Student: The target is the gamma chain of human complement component C8: QKPQRPRRPASPISTIQPKANFDAQQFAGTWLLVAVGSACRFLQEQGHRAEATTLHVAPQGTAMAVSTFRKLDGICWQVRQLYGDTGVLGRFLLQARDARGAVHVVVAETDYQSFAVLYLERAGQLSVKLYARSLPVSDSVLSGFEQRVQEAHLTEDQIFYFPKYGFCEAADQFHVLDEVRR

The starting nanobody, numbered sequentially along its chain, is: QVQLVESGGGLVQPGGSLRLSCAASGFTDDSDKYTWVRQAPGKGPEWIAVIENGKPDDRTDSTKGRFTISRDNAKNTLYLQMTSLKPEDTALYYCAKLELDFFDFVEFYRGPGTQVTVSS

Tutor: Every structure and binding outcome here is a model's prediction, and none is measured in an assay.

Student: What does the first step, D57H/V106I/F108L, do?

Tutor: Predicted stability is about unchanged, so the starting design remains the incumbent, the best so far. Binder I106 keeps valine's contact with target W77 and exchanges target L177 for L72 and V79. Binder H57 loses a hydrogen bond to target Q173, while L108, like the phenylalanine before it, only grazes target L72.

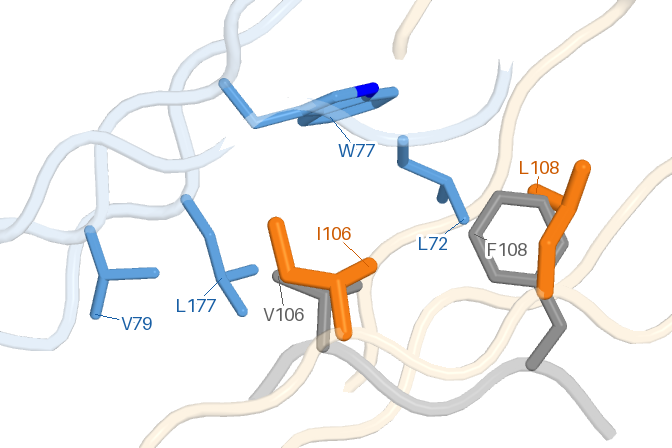
V106I/F108L, with old side chains gray, new ones orange, and target L72, W77, V79 and L177 blue. Throughout, dashed lines are the polar contacts of just the one model drawn; only those that persist from model to model count as bonds in the text.

Student: What about S31I/N53L/D104R?

Tutor: It is a large predicted loss. Binder D104 originally hydrogen bonds to target R70 and Q81, whereas the other two positions make little contact. Reversing a charge beside an arginine is a plausible cause, but the variant cannot be placed reliably enough to check.

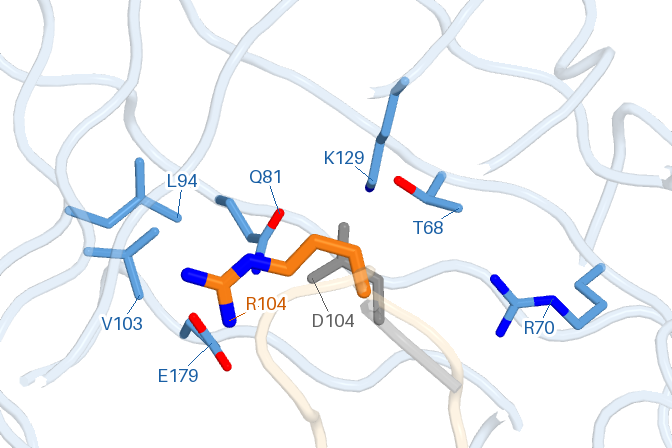
D104R among target T68, R70, Q81 and K129.

Student: And K33Y/D104E?

Tutor: That pair is predicted to destabilize the complex. Binder K33 hydrogen bonds to the backbone of target V176 and lies against L177. Tyrosine removes its charge, while glutamate lengthens binder D104. With the new pose uncertain, either could be responsible.

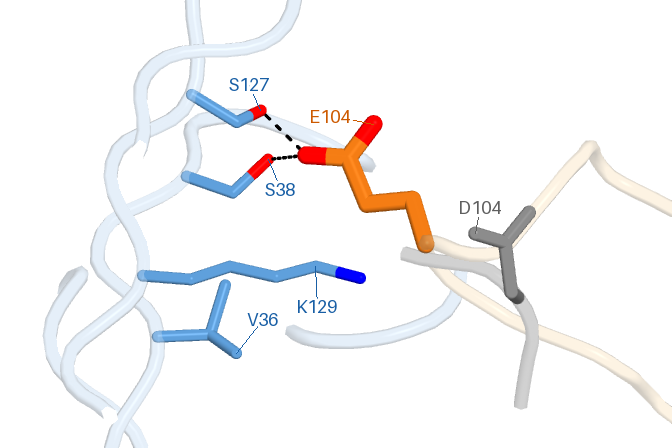
D104E near target V36, S38, S127 and K129, with the old binder overlaid on the new pose.

Student: How does V50L/E99A/L100Q fare?

Tutor: It gives a predicted loss, with no dependable pose. In the incumbent, binder V50 touches target F174, binder E99 has no consistent partner, and binder L100 sits against target V79, L177 and E179. A polar glutamine may suit that partly hydrophobic patch poorly, though the edit is not isolated.

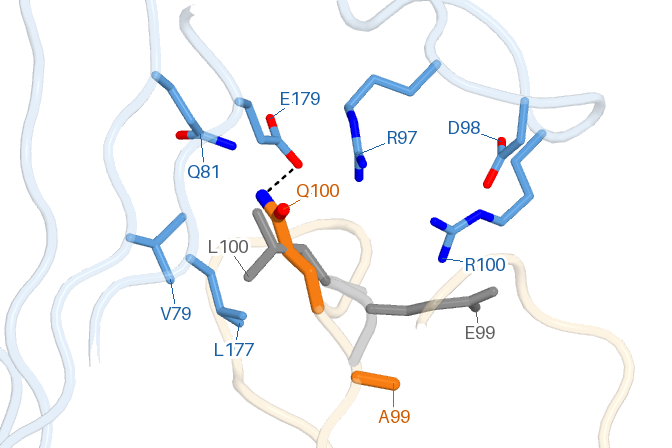
E99A/L100Q with target V79, R100, L177 and E179.

Student: What does N53Y do alone?

Tutor: It makes no appreciable predicted difference and is not kept. The tyrosine reaches target R181 where asparagine has no regular contact, but binder E52 loses its hydrogen bond to the backbone of target D178. The two effects may cancel.

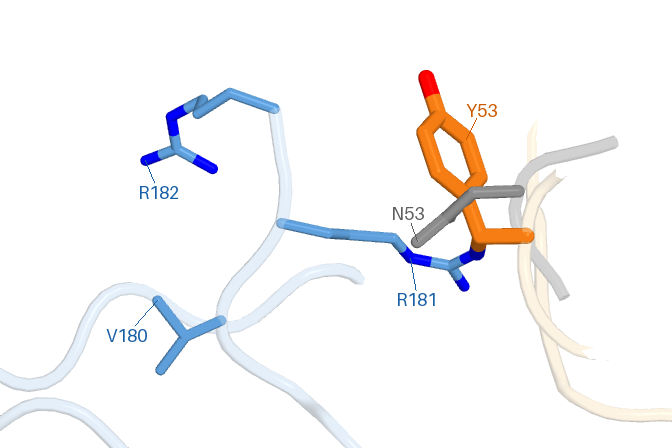
N53Y beside target V180, R181 and R182.

Student: What happens with D29F/D101I/F105L?

Tutor: The prediction is level, so the incumbent stays. Binder position 29 still lacks a partner, and I101 meets target F42 as aspartate does. Binder F105 rests against target L43, A50 and R70, whereas leucine only brushes T53 and R70. The binder shifts, gaining a salt bridge from its D32 to target R97 while its W47 leaves target W77 and H175.

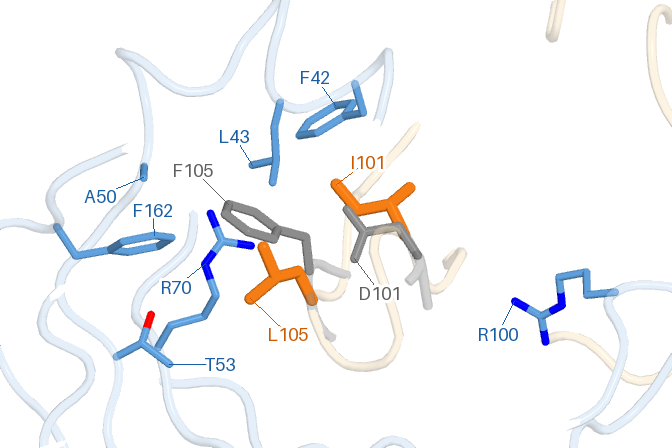
D101I/F105L with target F42, L43, A50, T53 and R70.

Student: And E52N/L100Y/V106L?

Tutor: This step is predicted to destabilize the complex severely. It alters binder E52, which bonds to the backbone of target D178, and enlarges two binder residues that touch target L177. Crowding is conceivable, but there is no trustworthy pose to show it.

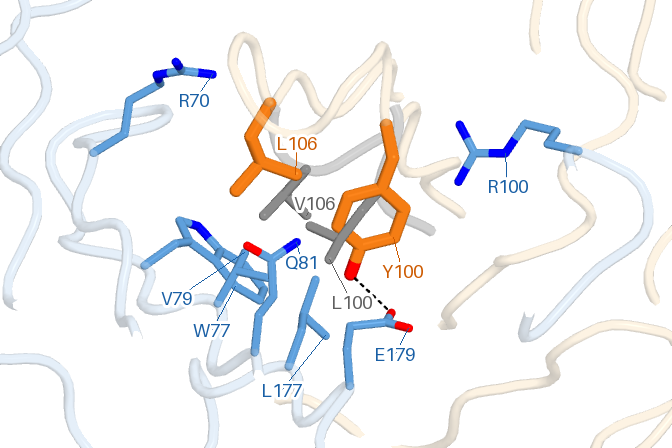
L100Y/V106L with target W77, V79, L177 and E179.

Student: What comes of E52N/F108Y?

Tutor: A predicted gain, making this the incumbent. Where binder F108 only skims target L72, tyrosine settles against L72 and D73 and hydrogen bonds to D73, a good match for a ring bearing a hydroxyl. Binder N52 gives up the bond to target D178. Elsewhere, binder D104 gains a salt bridge with target R122. The contacts point toward the tyrosine, though removing a negative charge near that target aspartate might also help.

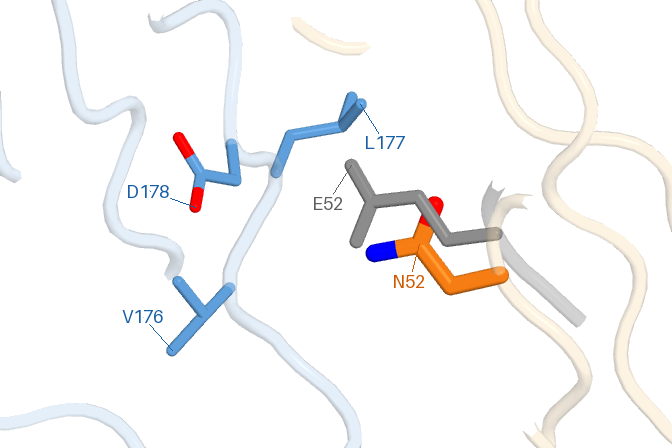
E52N beside target V176, L177 and D178.

Student: How does V106F/E107I compare with that incumbent?

Tutor: The predicted loss is large. Binder V106 nestles among target L72, W77 and L177; phenylalanine leaves L177 and reaches T68, R70 and V79 as the binder moves. Binder I107 touches target Q46 but forfeits glutamate's salt bridge with target R49. Both the bulk and the missing charge pair could matter.

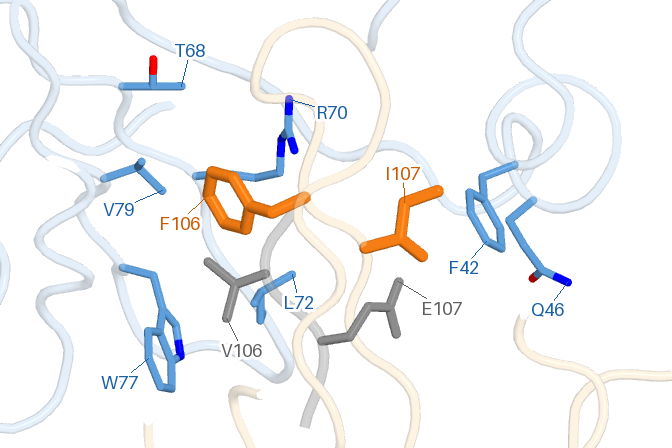
V106F/E107I with target Q46, R70, L72, W77 and V79.

Student: What about D30S/L100Y/F105L?

Tutor: It is predicted to destabilize the complex greatly. Binder position 30 makes no lasting contact either way. Binder Y100 hydrogen bonds to target E179 but leaves V79, and binder L105 loses target F42 and L43. The pose changes, separating binder W47 from target F174. New hydrogen bonds apparently fail to repay the lost hydrophobic packing.

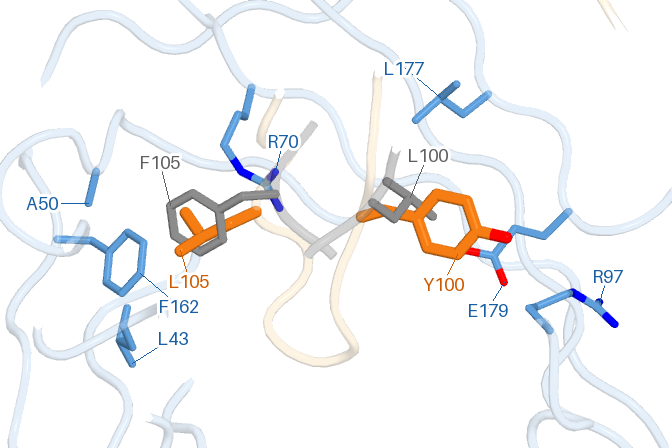
L100Y/F105L with target L43, R70, R97, F162 and E179.

Student: And R59F by itself?

Tutor: That brings a steep predicted loss. Binder R59 only grazes target Q173 and F174, and phenylalanine still grazes F174, so local contacts explain little. However, the binder repositions, its W47 losing target F174 and its D57 losing target Q173. The arginine may support that arrangement indirectly.

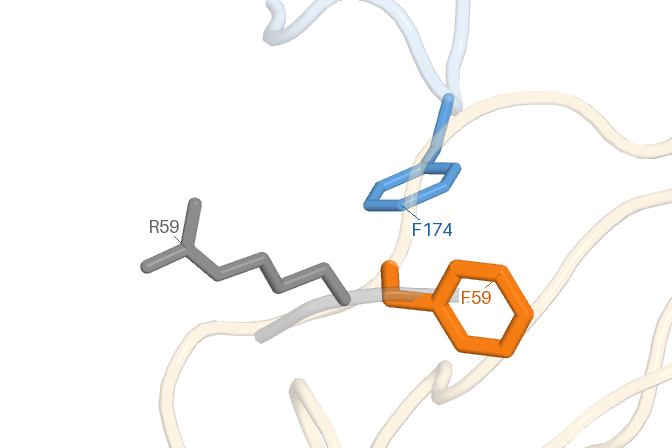
R59F near target F174, with the old binder superimposed on the new pose.

Student: What does D30R/V50F do?

Tutor: Strong destabilization is predicted, and the binder's placement becomes uncertain. Binder D30 has no regular partner in the incumbent, while V50 contacts target F174. A phenyl ring may be too big there, but the charge reversal cannot be excluded.

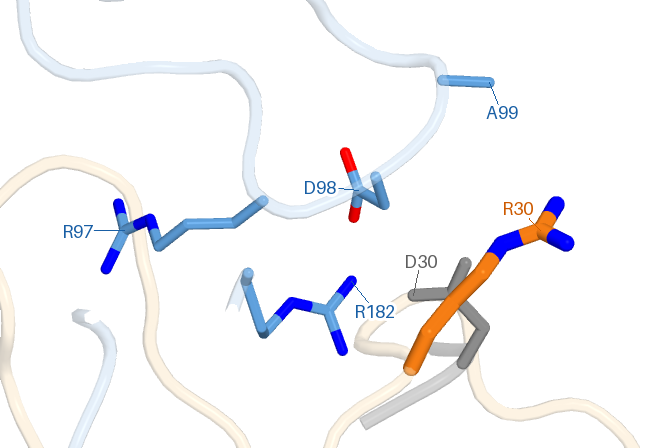
D30R with target R97, D98, A99 and R182.

Student: How about D101L?

Tutor: It is predicted to stabilize the complex and is carried forward. Binder L101 keeps the contact with target F42, though aspartate's backbone hydrogen bond to target R100 goes. Binder L100 now makes such a bond, and binder F102 moves from target R122 to V36 and S38. Leucine plausibly suits an aromatic neighbor better than a carboxylate does. The similar D101I belongs to a neutral step, where its companions may mask a benefit.

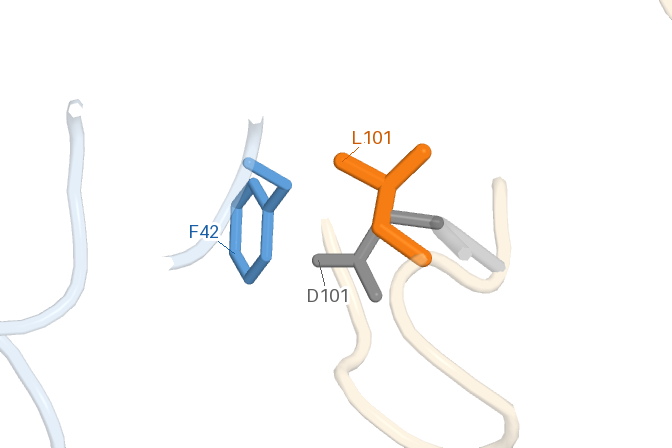
D101L beside target F42.

Student: What follows from V50L/F103Y/E107W?

Tutor: A predicted gain, and all three edits join the incumbent. Binder W107 gives up the salt bridge with target R49 but spreads across F42, Q46, R49 and L72, a mixed surface suited to a broad ring. Binder L50 still meets target F174, and binder Y103 retains target Q81, V103, L120 and R122. Binder N52 also gains hydrogen bonds to target E179 and the D178 backbone. Tryptophan changes its contacts most, but no edit can be credited separately.

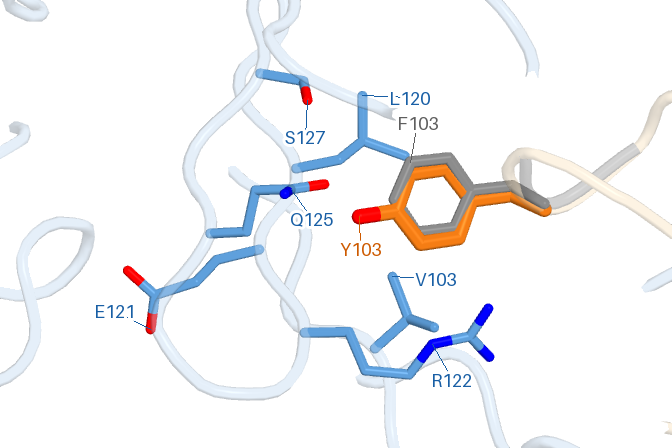
F103Y among target V103, L120, E121 and R122.

Student: And F105L/V106W?

Tutor: The pair is predicted to destabilize the complex sharply. Binder F105 contacts target F42, L43, R70 and F162, of which leucine keeps only L43. Binder W106 leaves target L177 and reaches R70, L72 and V79, while binder W47 loses target F174 in a shifted pose. As with phenylalanine at 106, the ring may fit only by displacing the binder.

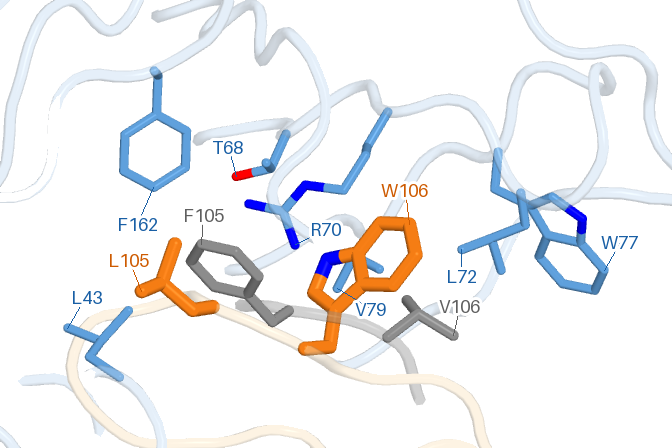
F105L/V106W with target L43, R70, L72, W77 and F162.

Student: What is the result of N53T/Y103G/V106W?

Tutor: A heavy predicted loss. Binder T53 drops the hydrogen bond to target E179. Binder G103 still makes backbone bonds but has no side chain to cover target V103, L120 and R122. Binder W106 abandons target W77 and L177 for L43, Q46 and A50 as the pose changes. Any of these could contribute.

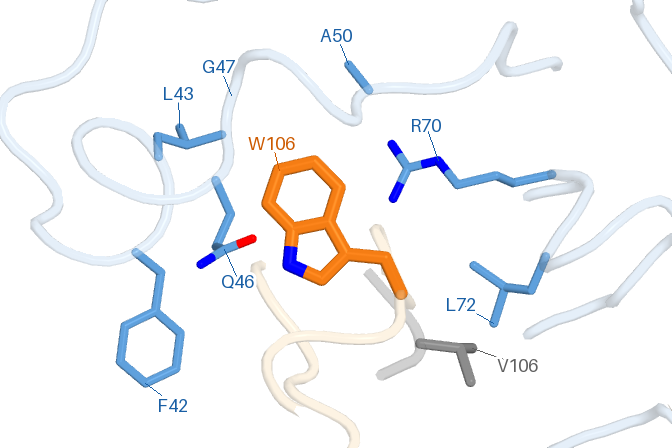
V106W with target F42, L43, Q46 and A50.

Student: How does D29K/N53Q/L98Y turn out?

Tutor: It is predicted to destabilize the complex. Binder K29 replaces a like-charge encounter with a salt bridge to target D98, and binder Y98 adds target L177 to W77. Binder Q53 switches its hydrogen bond from target E179 to the D178 backbone. These reasonable contacts do not explain the result. The cost may lie elsewhere, as binder K33 loses its salt bridge to target E179 and binder W47 its hydrogen bond to target H175.

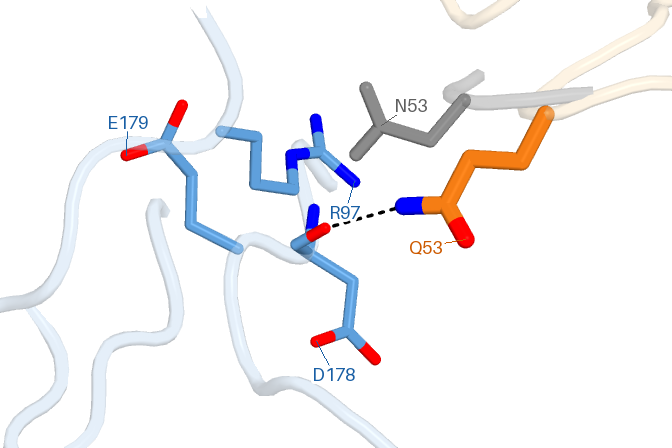
N53Q with target R97, D178 and E179.

Student: What about L50S/N52M?

Tutor: The outcome is a large predicted loss. Binder S50 no longer holds target F174. Binder M52 is only in glancing contact with target D178, without asparagine's hydrogen bonds or its packing against target L177. Serine is probably too small and polar for its site, and methionine lacks the amide that the other site uses.

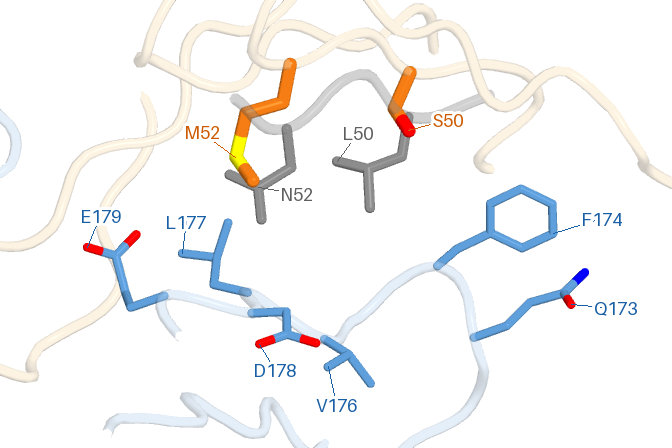
L50S/N52M with target F174, L177, D178 and E179.

Student: And N52M/V106F?

Tutor: It is predicted to destabilize the complex markedly. Binder M52 touches target R97 and again loses the bonds to D178 and E179. Binder F106 again trades target L177 for contacts including R70 and V79, and the pose shifts. Each edit also appears in another large predicted loss, but never alone, so their shares are unresolved.

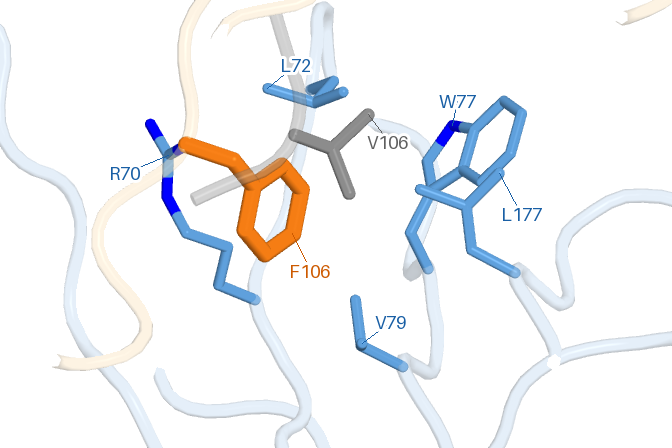
V106F with target R70, L72, W77, V79 and L177.

Student: Which design comes out best overall?

Tutor: The incumbent with V50L/E52N/D101L/F103Y/E107W/F108Y, a large predicted gain over the start, with a confidently modelled interface. Its sequence is: QVQLVESGGGLVQPGGSLRLSCAASGFTDDSDKYTWVRQAPGKGPEWIALINNGKPDDRTDSTKGRFTISRDNAKNTLYLQMTSLKPEDTALYYCAKLELLFYDFVWYYRGPGTQVTVSS

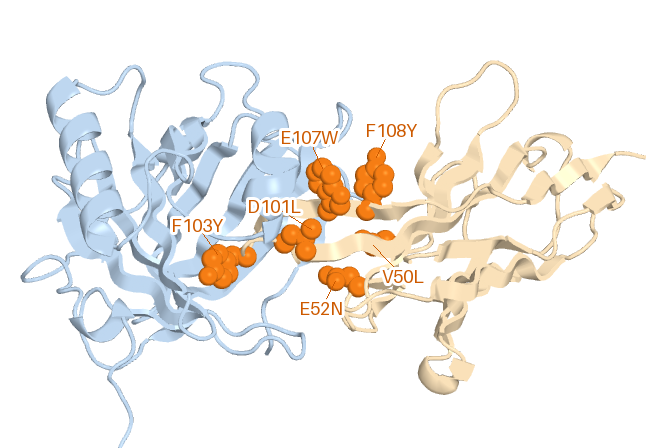
The whole final complex, with the target pale blue, the binder pale orange and side chains that differ from the start as orange spheres.

Student: What does this target want from a binder?

Tutor: The predictions favor a largely hydrophobic CDR3, the third binding loop. Binder L101, F105 and W107 gather around target F42, binder F102 covers target V36 and L43, and binder Y103 lies against target V103 and L120. Aliphatic binder L98, L100 and V106 share the patch formed by target W77, V79 and L177. Polar groups have specific partners: binder D104 forms salt bridges with target R70 and K129, and binder Y108 hydrogen bonds to target D73.

Outside that loop, they favor binder W47 and a medium hydrophobic residue at 50 against target F174, binder D57 and R59 beside target Q173, and binder K33, N52 and N53 making polar contacts with target E179.

They disfavor phenylalanine at binder position 59. Judging from combined edits only, they also discourage large rings at binder 106, replacing D104 or L100, serine or phenylalanine at 50, methionine at 52 and glycine at 103. Extra local contacts tend to accompany a predicted loss when the binder shifts and its W47 comes away from target F174.